# An antibody Fv against a Rhabditida glutaredoxin, swap by swap

The target is glutaredoxin from Rhabditida: MFMKGTQQEPMCGFSRNVKLILDFHNVKFKDYNVLEDAELREGIKVYSEWPTIPQVYVKSEFVGGCDILVEMHKEGEISDFFDSKGIPNKYGKKD

The starting antibody Fv, with heavy-chain residues marked H:, light-chain residues marked L:, and each chain numbered sequentially: VH: QVQLQESGPGLVKPSQTLSLTCTVSAYSITGPGSLNWIRQHPGKGLEWIGYILNSGRTLYNPSLKSRVTISRDTSKNQFSLKLSSVTAADTAVYYCARLSGRPPYDSWGQGTTLTVSS VL: DIQMTQSPSSLSASVGDRVTITCRASQNIDDNLAWYQQKPGKVPKPLIYSASSLQSGVPSRFSGSGSGTDFTLTISSLQPEDVATYFCHQPIANPYTFGAGTKLELK

Here is the predicted structure of the unmutated complex.
């Protein structure tokens, strides 16, 4: 996840919300703090053509920002999505 | 240069389903960025309807979600809006737009006027 | 929903005047604010993204400032071609929302 701050210390409410969703599902993720790297912050927006931070990637594919992850959480889609990507999660299918 | 062009009927009767199509050129709709529908009511501001991403995932304005479907046809490089059960309140100029939030990636169509009238 | 409240709703100013338009978000949106210009009969044109970053091709007399909930668009010296309606917009939370607009006219 590209975010403002770190998963231990989110620096904006939108980054914090996505972190909380992932933590609720016990999804392990690597965080990249864009506040420490202005070229990264602007470069990731160009790469994804997504105007905002946070940004979630799964196996190098852009999934969405805060709005998408919040919607997926509300619709109960998070567990099935990460299962389909082979990502361990709390409510996922155990193999 | 990315170009978007809306097409649709112009006039629809109440309770019918509006169907609009956006034809995209100089950009593949399977590329990154969001493909949006936005409308502007007469003499009023802009209302975001929803988008579709290159993954096929959609997001809809909650006020319209029960009546709206956004879909795409990758073989024609088009994406579409369906809005069911229209009323006079749905009369507006409808824009399709590719919004990345950073230039030069933002592009808007010219808009197409939809009138809902008996 | 995050409501975007613009002020004033309309404004008259003379060529060369400094013009200031404000936008307030109903919740913290950090720097996730854009400004659009719409001339009559035309589609909206982006001016500012990320609160303060100028779109390519936009004159340097336009600037944006603010963070959190309070944002400002400034035209340092009004030109005749700046007659338009200006909208603020947040692209961070569903539903994406626009301000009601500020209509700028020449005196």
């Amino acid at each position: 996840m590209f975010m403002k701050g770190t998963q231990q210390e989110p620096m904006c409410g939108f980054s914090r919300n996505v972190k909380l969703i992932l933590d609720f599902h016990n999804v392990k993720f690597k965080d990249y703090n864009v506040l420490e790297d202005a070229e990264l912050r602007e470069g990731i927006k160009v790469y994804s053509e997504w105007p905002t931070i946070p940004q979630v990637y799964v196996k190098s594919e852009f999934v969405g920002g805060c709005d998408i992850l919040v919607e997926m959480h509300k619709e109960g889609e998070i567990s099935d999505f990460f299962d389909s990507k082979g990502i361990p999660n709390k409510y996922g299918k155990k193999d | 240069q990315v170009q978007l062009q809306e097409s649709g009927p112009g006039l629809v009767k109440p309770s019918q389903t509006l169907s609009l199509t956006c034809t995209v050129s100089a950009y593949s709709i399977t590329g990154p960025g969001s493909l949006n529908w936005i409308r502007q009511h007469p003499g009023k501001g802009l209302e975001w309807i929803g988008y579709i991403l290159n993954s096929g995932r959609t997001l809809y304005n909650p006020s319209l979600k029960s009546r709206v479907t956004i879909s795409r046809d990758t073989s024609k490089n088009q994406f579409s809006l369906k809005l069911s059960s229209v009323t006079a309140a749905d009369t507006a100029v409808y824009y399709c737009a590719r919004l990345s939030g950073r230039p030069p990636y933002d592009s808007w169509g010219q808009g197409t006027t939809l009138t809902v009238s008996s | 929903d995050i409501q975007m409240t613009q002020s004033p709703s309309s404004l008259s100013a003379s060529v060369g005047d400094r013009v200031t338009i404000t936008c307030r978000a109903s919740q913290n949106i950090d720097d996730n604010l854009a400004w659009y210009q719409q001339k009559p009969g035309k589609v909206p044109k982006p001016l500012i993204y990320s609160a303060s970053s100028l779109q390519s091709g936009v004159p340097s007399r336009f600037s944006g400032s603010g963070s959190g909930t309070d944002f400002t668009l400034t035209i340092s010296s009004l030109q005749p071609e700046d007659v338009a309606t200006y909208f603020c917009h947040q692209p961070i939370a569903n539903p994406y929302t626009f301000g009601a607009g500020t209509k700028l006219e020449l005196k």

The structures and the binding changes alike were computed, by a model that judges predicted interfaces, and none of them was measured.

## 1. L:Asn32 to Asp

The first mutant changed L:Asn32, in CDR-L1, to Asp. The asparagine sat at the edge of the contact, just within reach of the target's Lys4, Phe14 and Thr52. With this swap, the binder was predicted to hold the target about as well as the starting design, which stayed the running best. The new Asp32 rested against Thr52. An acid near Lys4 might have been expected to help, but no salt bridge formed in the model, which may be why the added charge brought nothing.

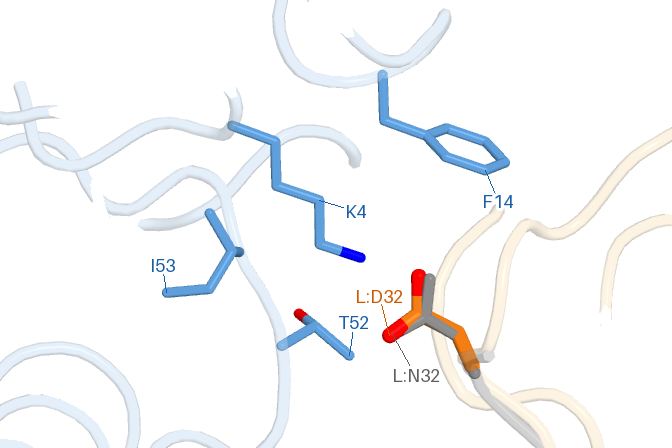
L:Asn32 to Asp, with the old side chain in gray, the new one in orange and the target's Lys4, Phe14, Thr52 and Ile53 in blue. The close-ups each come from a single predicted structure, whose polar contacts are dashed; the discussion ignores those that don't recur across predictions.

## 2. L:Asp30 to Tyr with L:Asp31 to Phe

Two neighbors in CDR-L1 changed together here, L:Asp30 to Tyr and L:Asp31 to Phe. In the starting design, which was still the running best, both aspartates made salt bridges with the target's Lys4, and Asp31 made another with Arg41. Taken as a pair, the swaps were predicted to bind the target far less tightly. Neither aromatic side chain could be placed with confidence, so their new contacts can't be read. The likely reason is charge: two acids facing a basic patch gave way to two bulky rings without charge. The pair doesn't show which loss mattered more.

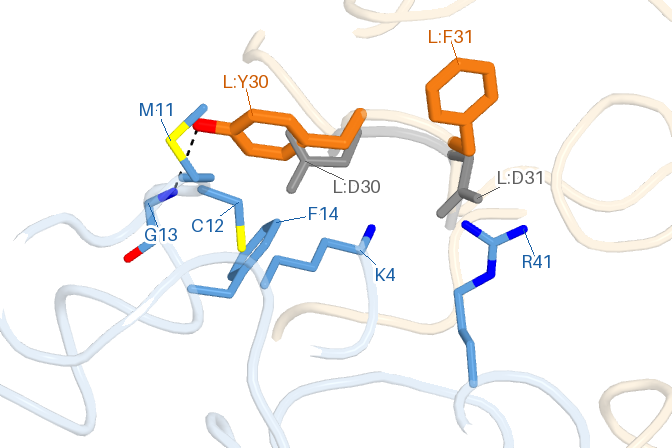
L:Asp30 to Tyr and L:Asp31 to Phe, with the target's Lys4, Met11, Cys12, Gly13, Phe14 and Arg41.

## 3. H:Tyr105 to Trp

This mutant enlarged an aromatic residue in CDR-H3, H:Tyr105 to Trp. The tyrosine only grazed the target's Glu49. Predicted binding was neither helped nor hurt, and the running best was unchanged. Trp105 lay against both Val46 and Glu49, a broader contact than before. Why that extra surface earned nothing isn't clear from the contacts.

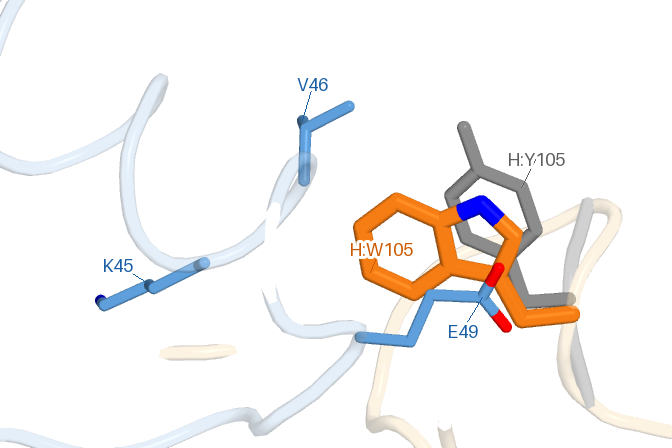
H:Tyr105 to Trp, with the target's Lys45, Val46 and Glu49.

## 4. H:Tyr51 to Asp

H:Tyr51, in CDR-H2, became Asp. The tyrosine was well engaged: it lay against the target's Trp50 and Ile68 and hydrogen-bonded to Asp67. The predicted call on this swap was nonetheless neutral, and the running best stood. Asp51 kept no lasting contact of its own. Elsewhere, H:Arg98 lost its salt bridge with Glu49, H:Ser100 lost its contact with the same residue, and H:Arg57 let go of Ile68. In exchange, H:Leu59 reached Ile68, and H:Leu99 settled on Trp50 and Pro51. Those new greasy contacts may have offset the losses.

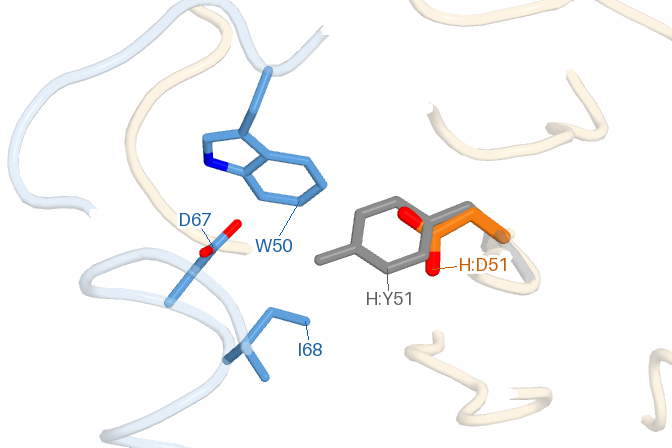
H:Tyr51 to Asp, with the target's Trp50, Asp67 and Ile68.

## 5. H:Arg102 to Ser with L:Asn32 to Asp

The light-chain swap from the first mutant returned, now joined by H:Arg102 to Ser in CDR-H3. Arg102 made a salt bridge with the target's Glu42 and lay along Val46, while L:Asn32 was the same marginal neighbor of Lys4, Phe14 and Thr52. With both swaps in place, binding was expected to increase relative to the running best, so both were carried forward.

Ser102 sat only at the fringe of Glu42 and Lys45. This time L:Asp32 did form a salt bridge with Lys4, and it kept its contact with Thr52. H:Leu99 and H:Pro104 both came to rest on Pro51. The new pairing of opposite charges at Lys4 may have contributed, but L:Asn32 to Asp had been neutral alone and H:Arg102 to Ser was never tried alone, so the credit can't be divided.

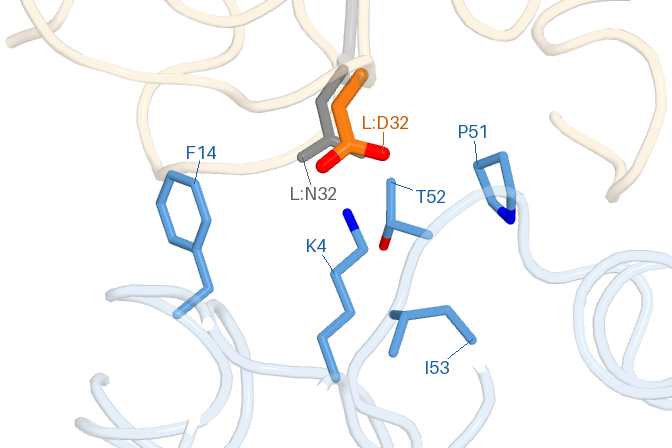
L:Asn32 to Asp in the mutant that also carries H:Arg102 to Ser, with the target's Lys4, Phe14, Pro51, Thr52 and Ile53.

## 6. H:Gly33 to Ser with H:Arg57 to Tyr

Here H:Gly33 in CDR-H1 became Ser, and H:Arg57 in CDR-H2 became Tyr. Gly33 was a peripheral neighbor of the target's Ser48 and Glu49. Arg57 did more, covering Ile68 and Met72 and making a salt bridge with Glu77. Together the swaps yielded a binder predicted to be looser, and neither was kept. Tyr57 held the same two hydrophobic residues but met Glu77 with a hydrogen bond, Ser33 stayed near Glu49 only, and H:Arg98 lost its salt bridge with Glu49. Less positive charge facing the target's acids is a plausible cause, though the two swaps weren't separated.

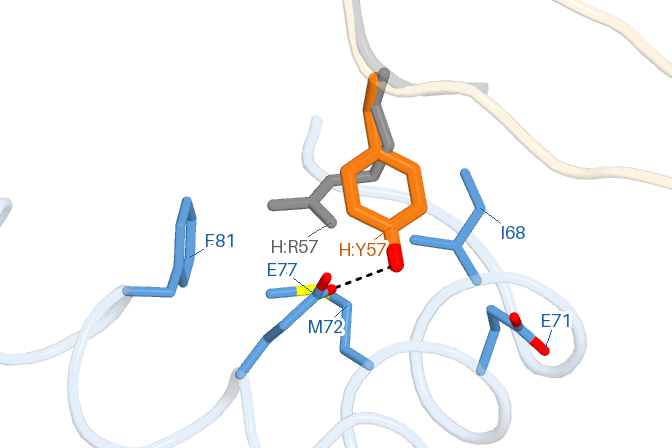
H:Arg57 to Tyr, with the target's Ile68, Glu71, Met72, Glu77 and Phe81.

## 7. H:Pro32 to Ile with L:Tyr96 to Trp

This mutant paired H:Pro32 to Ile, in CDR-H1, with L:Tyr96 to Trp, in CDR-L3. Pro32 rested on the target's Glu49, and Tyr96 both touched and hydrogen-bonded Asp67. The pair was predicted to bind less tightly than the running best and was dropped. Ile32 moved over to Ser48. Trp96 kept the hydrogen bond to Asp67 and added contact with Trp50. H:Tyr105 gained Glu49 and L:Pro91 gained Pro51, but H:Leu99 and H:Pro104 both came away from Pro51. The larger ring may have disturbed how the loops settled there, though either swap could be responsible.

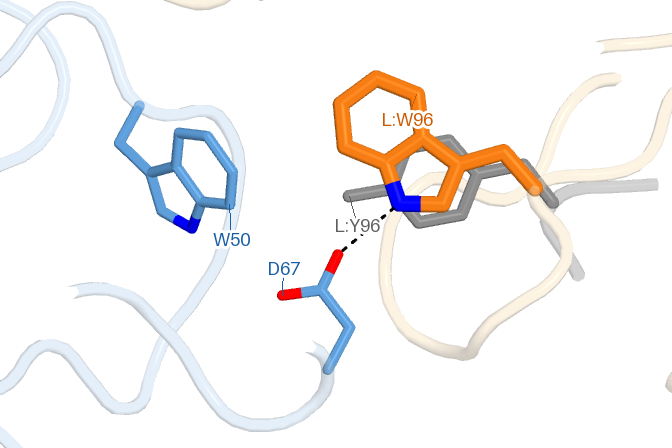
L:Tyr96 to Trp, with the target's Trp50 and Asp67.

## 8. H:Leu59 to Ile with H:Gly101 to Asp

H:Leu59 in CDR-H2 became Ile, and H:Gly101 in CDR-H3 became Asp. Leu59 lay on the target's Asp67 and Glu71, while Gly101 skirted Lys45, Glu49, Trp50 and Pro51. Predicted binding was hurt badly, and the running best stayed put. Ile59 traded Asp67 for Ile68 and kept Glu71, while H:Arg57 lost Ile68. Asp101 pressed against Lys45, Val46 and Glu49. An acid set against Glu49 should repel it, which probably cost more than nearby Lys45 could repay, but the pair was never split.

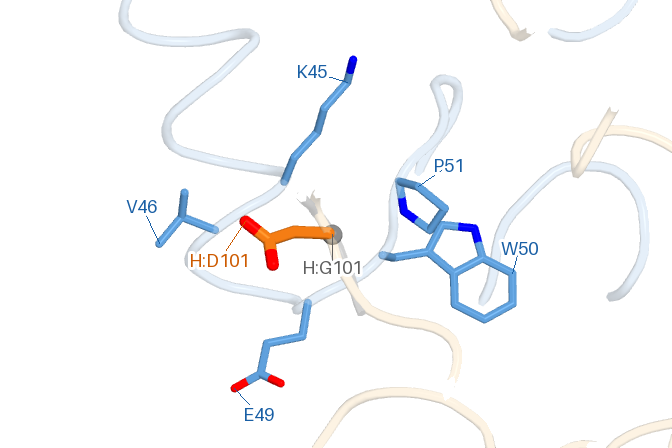
H:Gly101 to Asp, with the target's Lys45, Val46, Glu49, Trp50 and Pro51.

## 9. H:Asp106 to Tyr

H:Asp106, near the end of CDR-H3, became Tyr. The aspartate had no lasting contact with the target. The predicted call was favorable, and this swap joined the two already carried forward. Tyr106 didn't touch the target either. The changes came from its neighbors: the backbone of H:Gly101 now hydrogen-bonded to Glu49, and H:Ser102 hydrogen-bonded to Glu42, while L:Asp32 lost its contact with Thr52. The effect was probably indirect, with the new side chain helping the rest of the loop to settle.

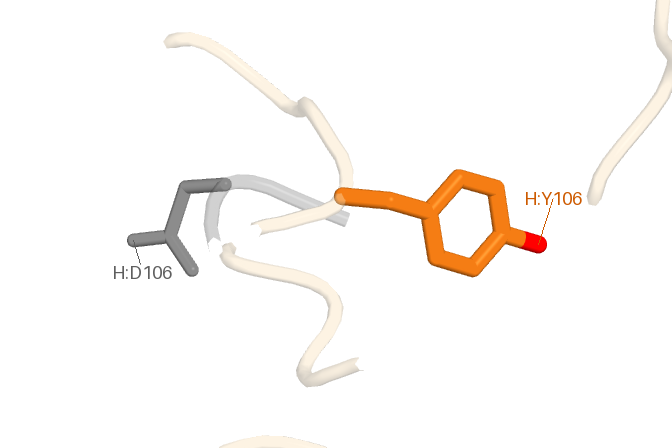
H:Asp106 to Tyr, where no target residue is close enough to be drawn.

## 10. L:Asp30 to Ile

L:Asp30, in CDR-L1, was changed by itself this time, to Ile. It made a salt bridge with the target's Lys4. Binding was expected to decrease relative to the running best, so the aspartate stayed. Ile30 turned to Cys12 instead. A greasy contact there seems a poor substitute for a negative charge opposite a lysine, which agrees with the earlier double mutant.

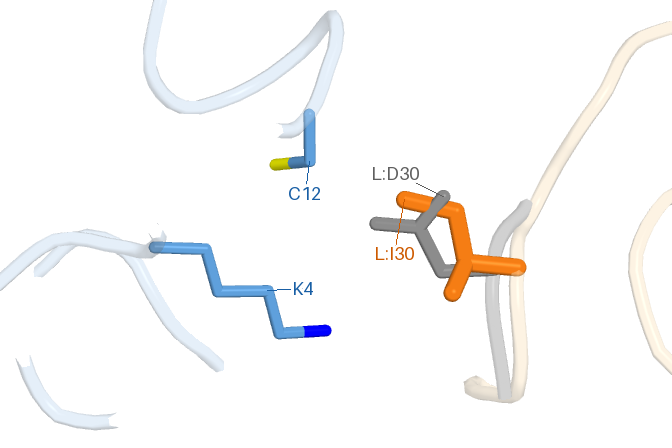
L:Asp30 to Ile, with the target's Lys4 and Cys12.

## 11. H:Leu59 to Asn

H:Leu59, in CDR-H2, became Asn. The leucine rested on the target's Asp67 and Glu71. This swap yielded a binder predicted to be equivalent to the running best, which was left as it was. Asn59 made only glancing contact with Asp67, Ile68 and Glu71. A polar side chain may suit these acidic neighbors well enough to make up for the lost packing.

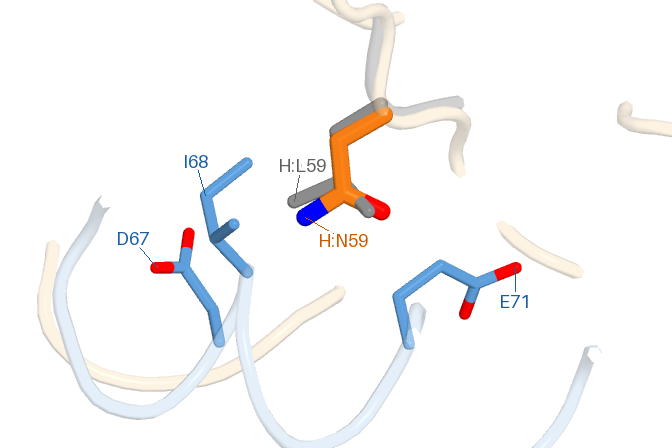
H:Leu59 to Asn, with the target's Asp67, Ile68 and Glu71.

## 12. H:Leu59 to Lys with H:Ser100 to Asp

The same leucine became Lys, together with H:Ser100 to Asp in CDR-H3. Leu59 covered the target's Asp67 and Glu71, and Ser100 sat lightly beside Glu49 and Pro51. The combination was predicted to bind far less tightly than the running best and was set aside. Lys59 did gain a salt bridge with Glu71, but Asp100 was pushed up against Glu49, like charge to like.

Small gains appeared elsewhere: H:Tyr105 on Pro51, L:Ile29 on Phe14, and L:Asp30 lying closer along Lys4. Against them, H:Tyr51 lost Ile68, and H:Arg57 lost Ile68 and Met72. Repulsion at Glu49 is the likeliest cause, though Lys59 can't be cleared.

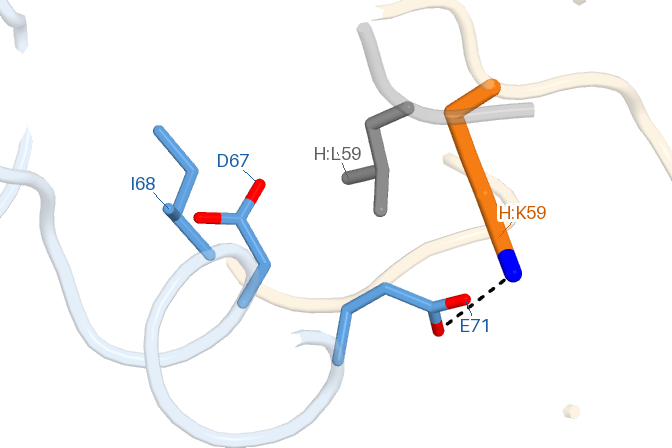
H:Leu59 to Lys, with the target's Asp67, Ile68 and Glu71.

## 13. H:Ser100 to Tyr

H:Ser100 changed alone here, to Tyr. The serine was a light neighbor of the target's Glu49 and Pro51. Predicted binding was again badly hurt, and the serine stayed. For all its size, Tyr100 only brushed Glu49. H:Ser102 lost its hydrogen bond to Glu42 and shifted onto Val46, while H:Pro104 moved onto Glu49 and Trp50. There is probably little room for a large side chain at this point in the loop.

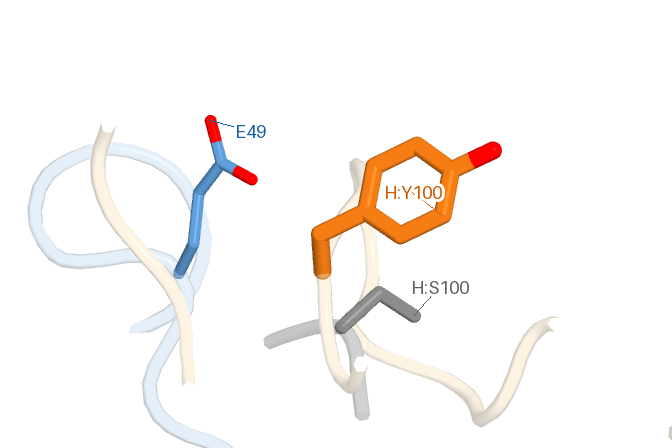
H:Ser100 to Tyr, with the target's Glu49.

## 14. H:Ser102 to Arg with H:Pro104 to Asn

This mutant restored the starting arginine at H:102 and changed H:Pro104 to Asn, both in CDR-H3. Ser102 hydrogen-bonded to the target's Glu42 and rested on Lys45, and Pro104 lay on Pro51. The predicted call was unfavorable, and neither swap was kept. Yet Arg102 regained its salt bridge with Glu42 and its contact with Val46, Asn104 stayed on Pro51, and H:Gly101 formed a backbone-to-backbone hydrogen bond with Glu49. On contacts alone this looks like a gain, so they don't explain the result.

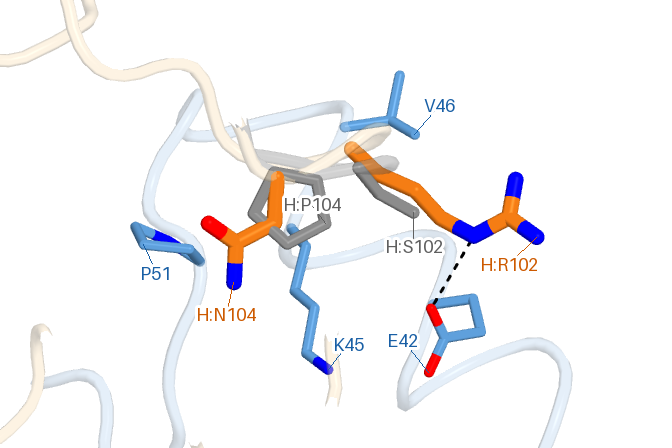
H:Ser102 to Arg and H:Pro104 to Asn, with the target's Glu42, Lys45, Val46 and Pro51.

## 15. L:Asp31 to Ser

L:Asp31, in CDR-L1, became Ser. The aspartate made salt bridges with the target's Lys4 and Arg41. Binding was expected to stay level with the running best, which didn't change. Ser31 made no lasting contact, so both salt bridges were gone. The neighboring acids, L:Asp30 and L:Asp32, may supply enough negative charge around Lys4 to cover the loss.

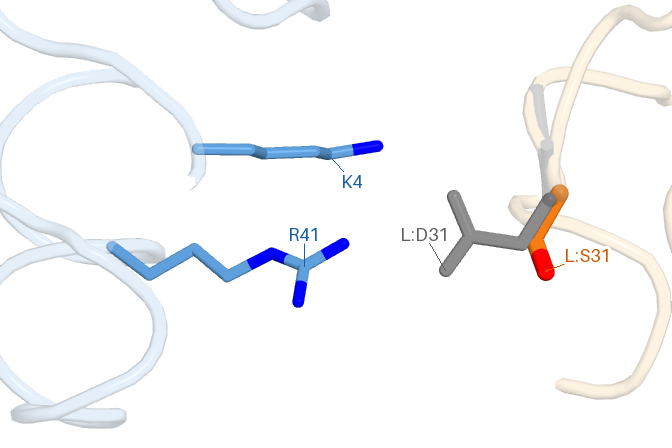
L:Asp31 to Ser, with the target's Lys4 and Arg41.

## 16. H:Ser34 to Asp with L:Tyr96 to Asn

H:Ser34 in CDR-H1 became Asp, and L:Tyr96 in CDR-L3 became Asn. Ser34 was a slight neighbor of the target's Trp50, and Tyr96 hydrogen-bonded to Asp67. The double mutant yielded a binder predicted to be much looser, and the running best held. Neither new side chain could be placed reliably. A charge brought in beside Trp50 and the loss of an aromatic ring near Asp67 are both plausible causes, and nothing here separates them.

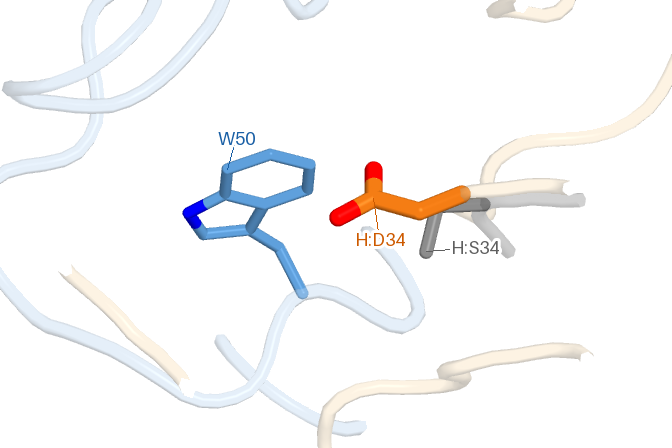
H:Ser34 to Asp, laid onto the earlier design's pose, with the target's Trp50.

## 17. H:Gly101 to Pro

H:Gly101, in CDR-H3, became Pro. The glycine's backbone hydrogen-bonded to the target's Glu49. This swap was predicted to bind far less tightly than the running best, and the glycine was retained. Pro101 lay broadly over Glu49, Trp50 and Pro51, and L:Ile29 gained Phe14. The polar contacts suffered, though: the backbone hydrogen bond went, as did H:Arg98's salt bridge with Glu49 and H:Ser102's hydrogen bond to Glu42. Proline is rigid where glycine is flexible, and the loop probably couldn't keep its shape.

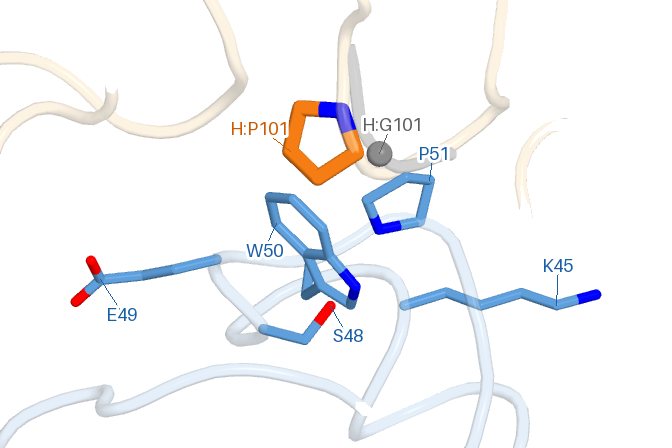
H:Gly101 to Pro, with the target's Lys45, Ser48, Glu49, Trp50 and Pro51.

## 18. H:Pro104 to Glu

The last mutant changed H:Pro104, in CDR-H3, to Glu. The proline rested on the target's Pro51. Predicted binding was helped, and the swap was carried forward. Glu104 lay on Pro51 just as the proline had, and no other contact changed, so the contacts don't explain the gain.

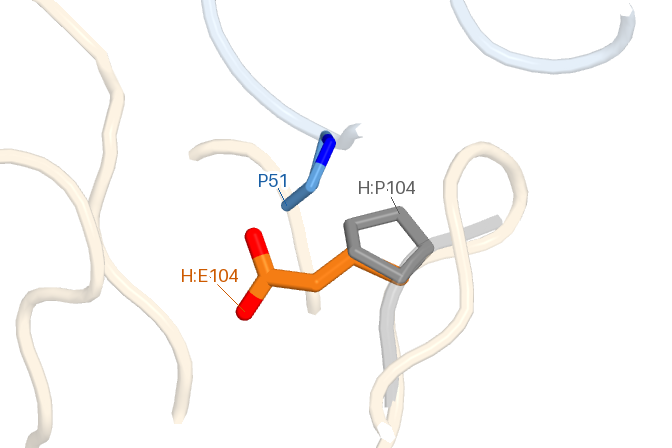
H:Pro104 to Glu, with the target's Pro51.

## The final design

This last mutant is the overall best. It carries H:Arg102 to Ser, L:Asn32 to Asp, H:Asp106 to Tyr and H:Pro104 to Glu, and it is predicted to bind far more tightly than the starting design. Its sequence: VH: QVQLQESGPGLVKPSQTLSLTCTVSAYSITGPGSLNWIRQHPGKGLEWIGYILNSGRTLYNPSLKSRVTISRDTSKNQFSLKLSSVTAADTAVYYCARLSGSPEYYSWGQGTTLTVSS VL: DIQMTQSPSSLSASVGDRVTITCRASQNIDDDLAWYQQKPGKVPKPLIYSASSLQSGVPSRFSGSGSGTDFTLTISSLQPEDVATYFCHQPIANPYTFGAGTKLELK

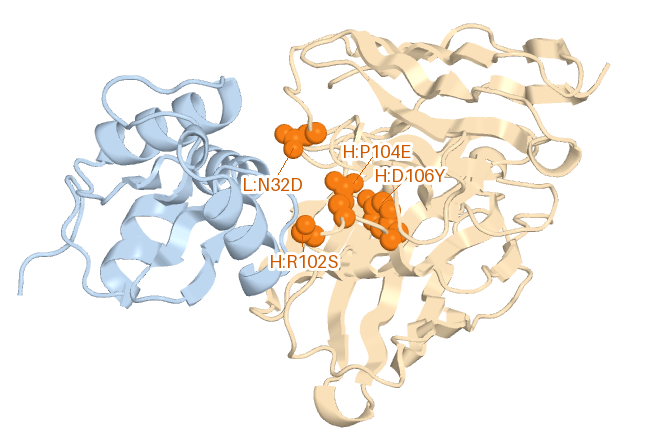
The whole final complex, with the target in pale blue, the binder in pale orange and the side chains that differ from the start as orange spheres.

## What this target wants from a binder

The predictions favor a binder that answers the target's charges. At the basic end, around Lys4 and Arg41, CDR-L1 should stay acidic. L:Asp30 matters most clearly, since isoleucine there was unfavorable by itself. L:Asp31 tolerated serine while its acidic neighbors remained, but losing Asp30 and Asp31 together to aromatics was severe.

Across the acidic helices, H:Arg57 and H:Lys65 pair with Glu77, Glu71 and Glu75. Replacing Arg57 went badly, though only in company with another swap, and Lys65 was never varied. H:Tyr51 and H:Leu53 cover Trp50 and Ile68, yet Tyr51 tolerated aspartate in the starting design. H:Leu59 tolerated asparagine.

CDR-H3 is the least forgiving stretch. Near Glu49, the predictions favor a small residue at H:100 and glycine at H:101: tyrosine at the first and proline at the second were each strongly unfavorable alone. Acids at either position also coincided with large losses, always alongside a second swap. Serine at H:102 looks better than arginine, although both comparisons involved a partner. H:104 accepts glutamate against Pro51, so an acid isn't barred from the whole loop, and tyrosine at H:106 helps without touching the target.

The things to avoid, then, are bulk or rigidity where CDR-H3 meets Glu49, negative charge pressed against that residue, and greasy replacements for L:Asp30. A longer list of contacts is no guarantee either, as several mutants gained contacts without any predicted gain in binding.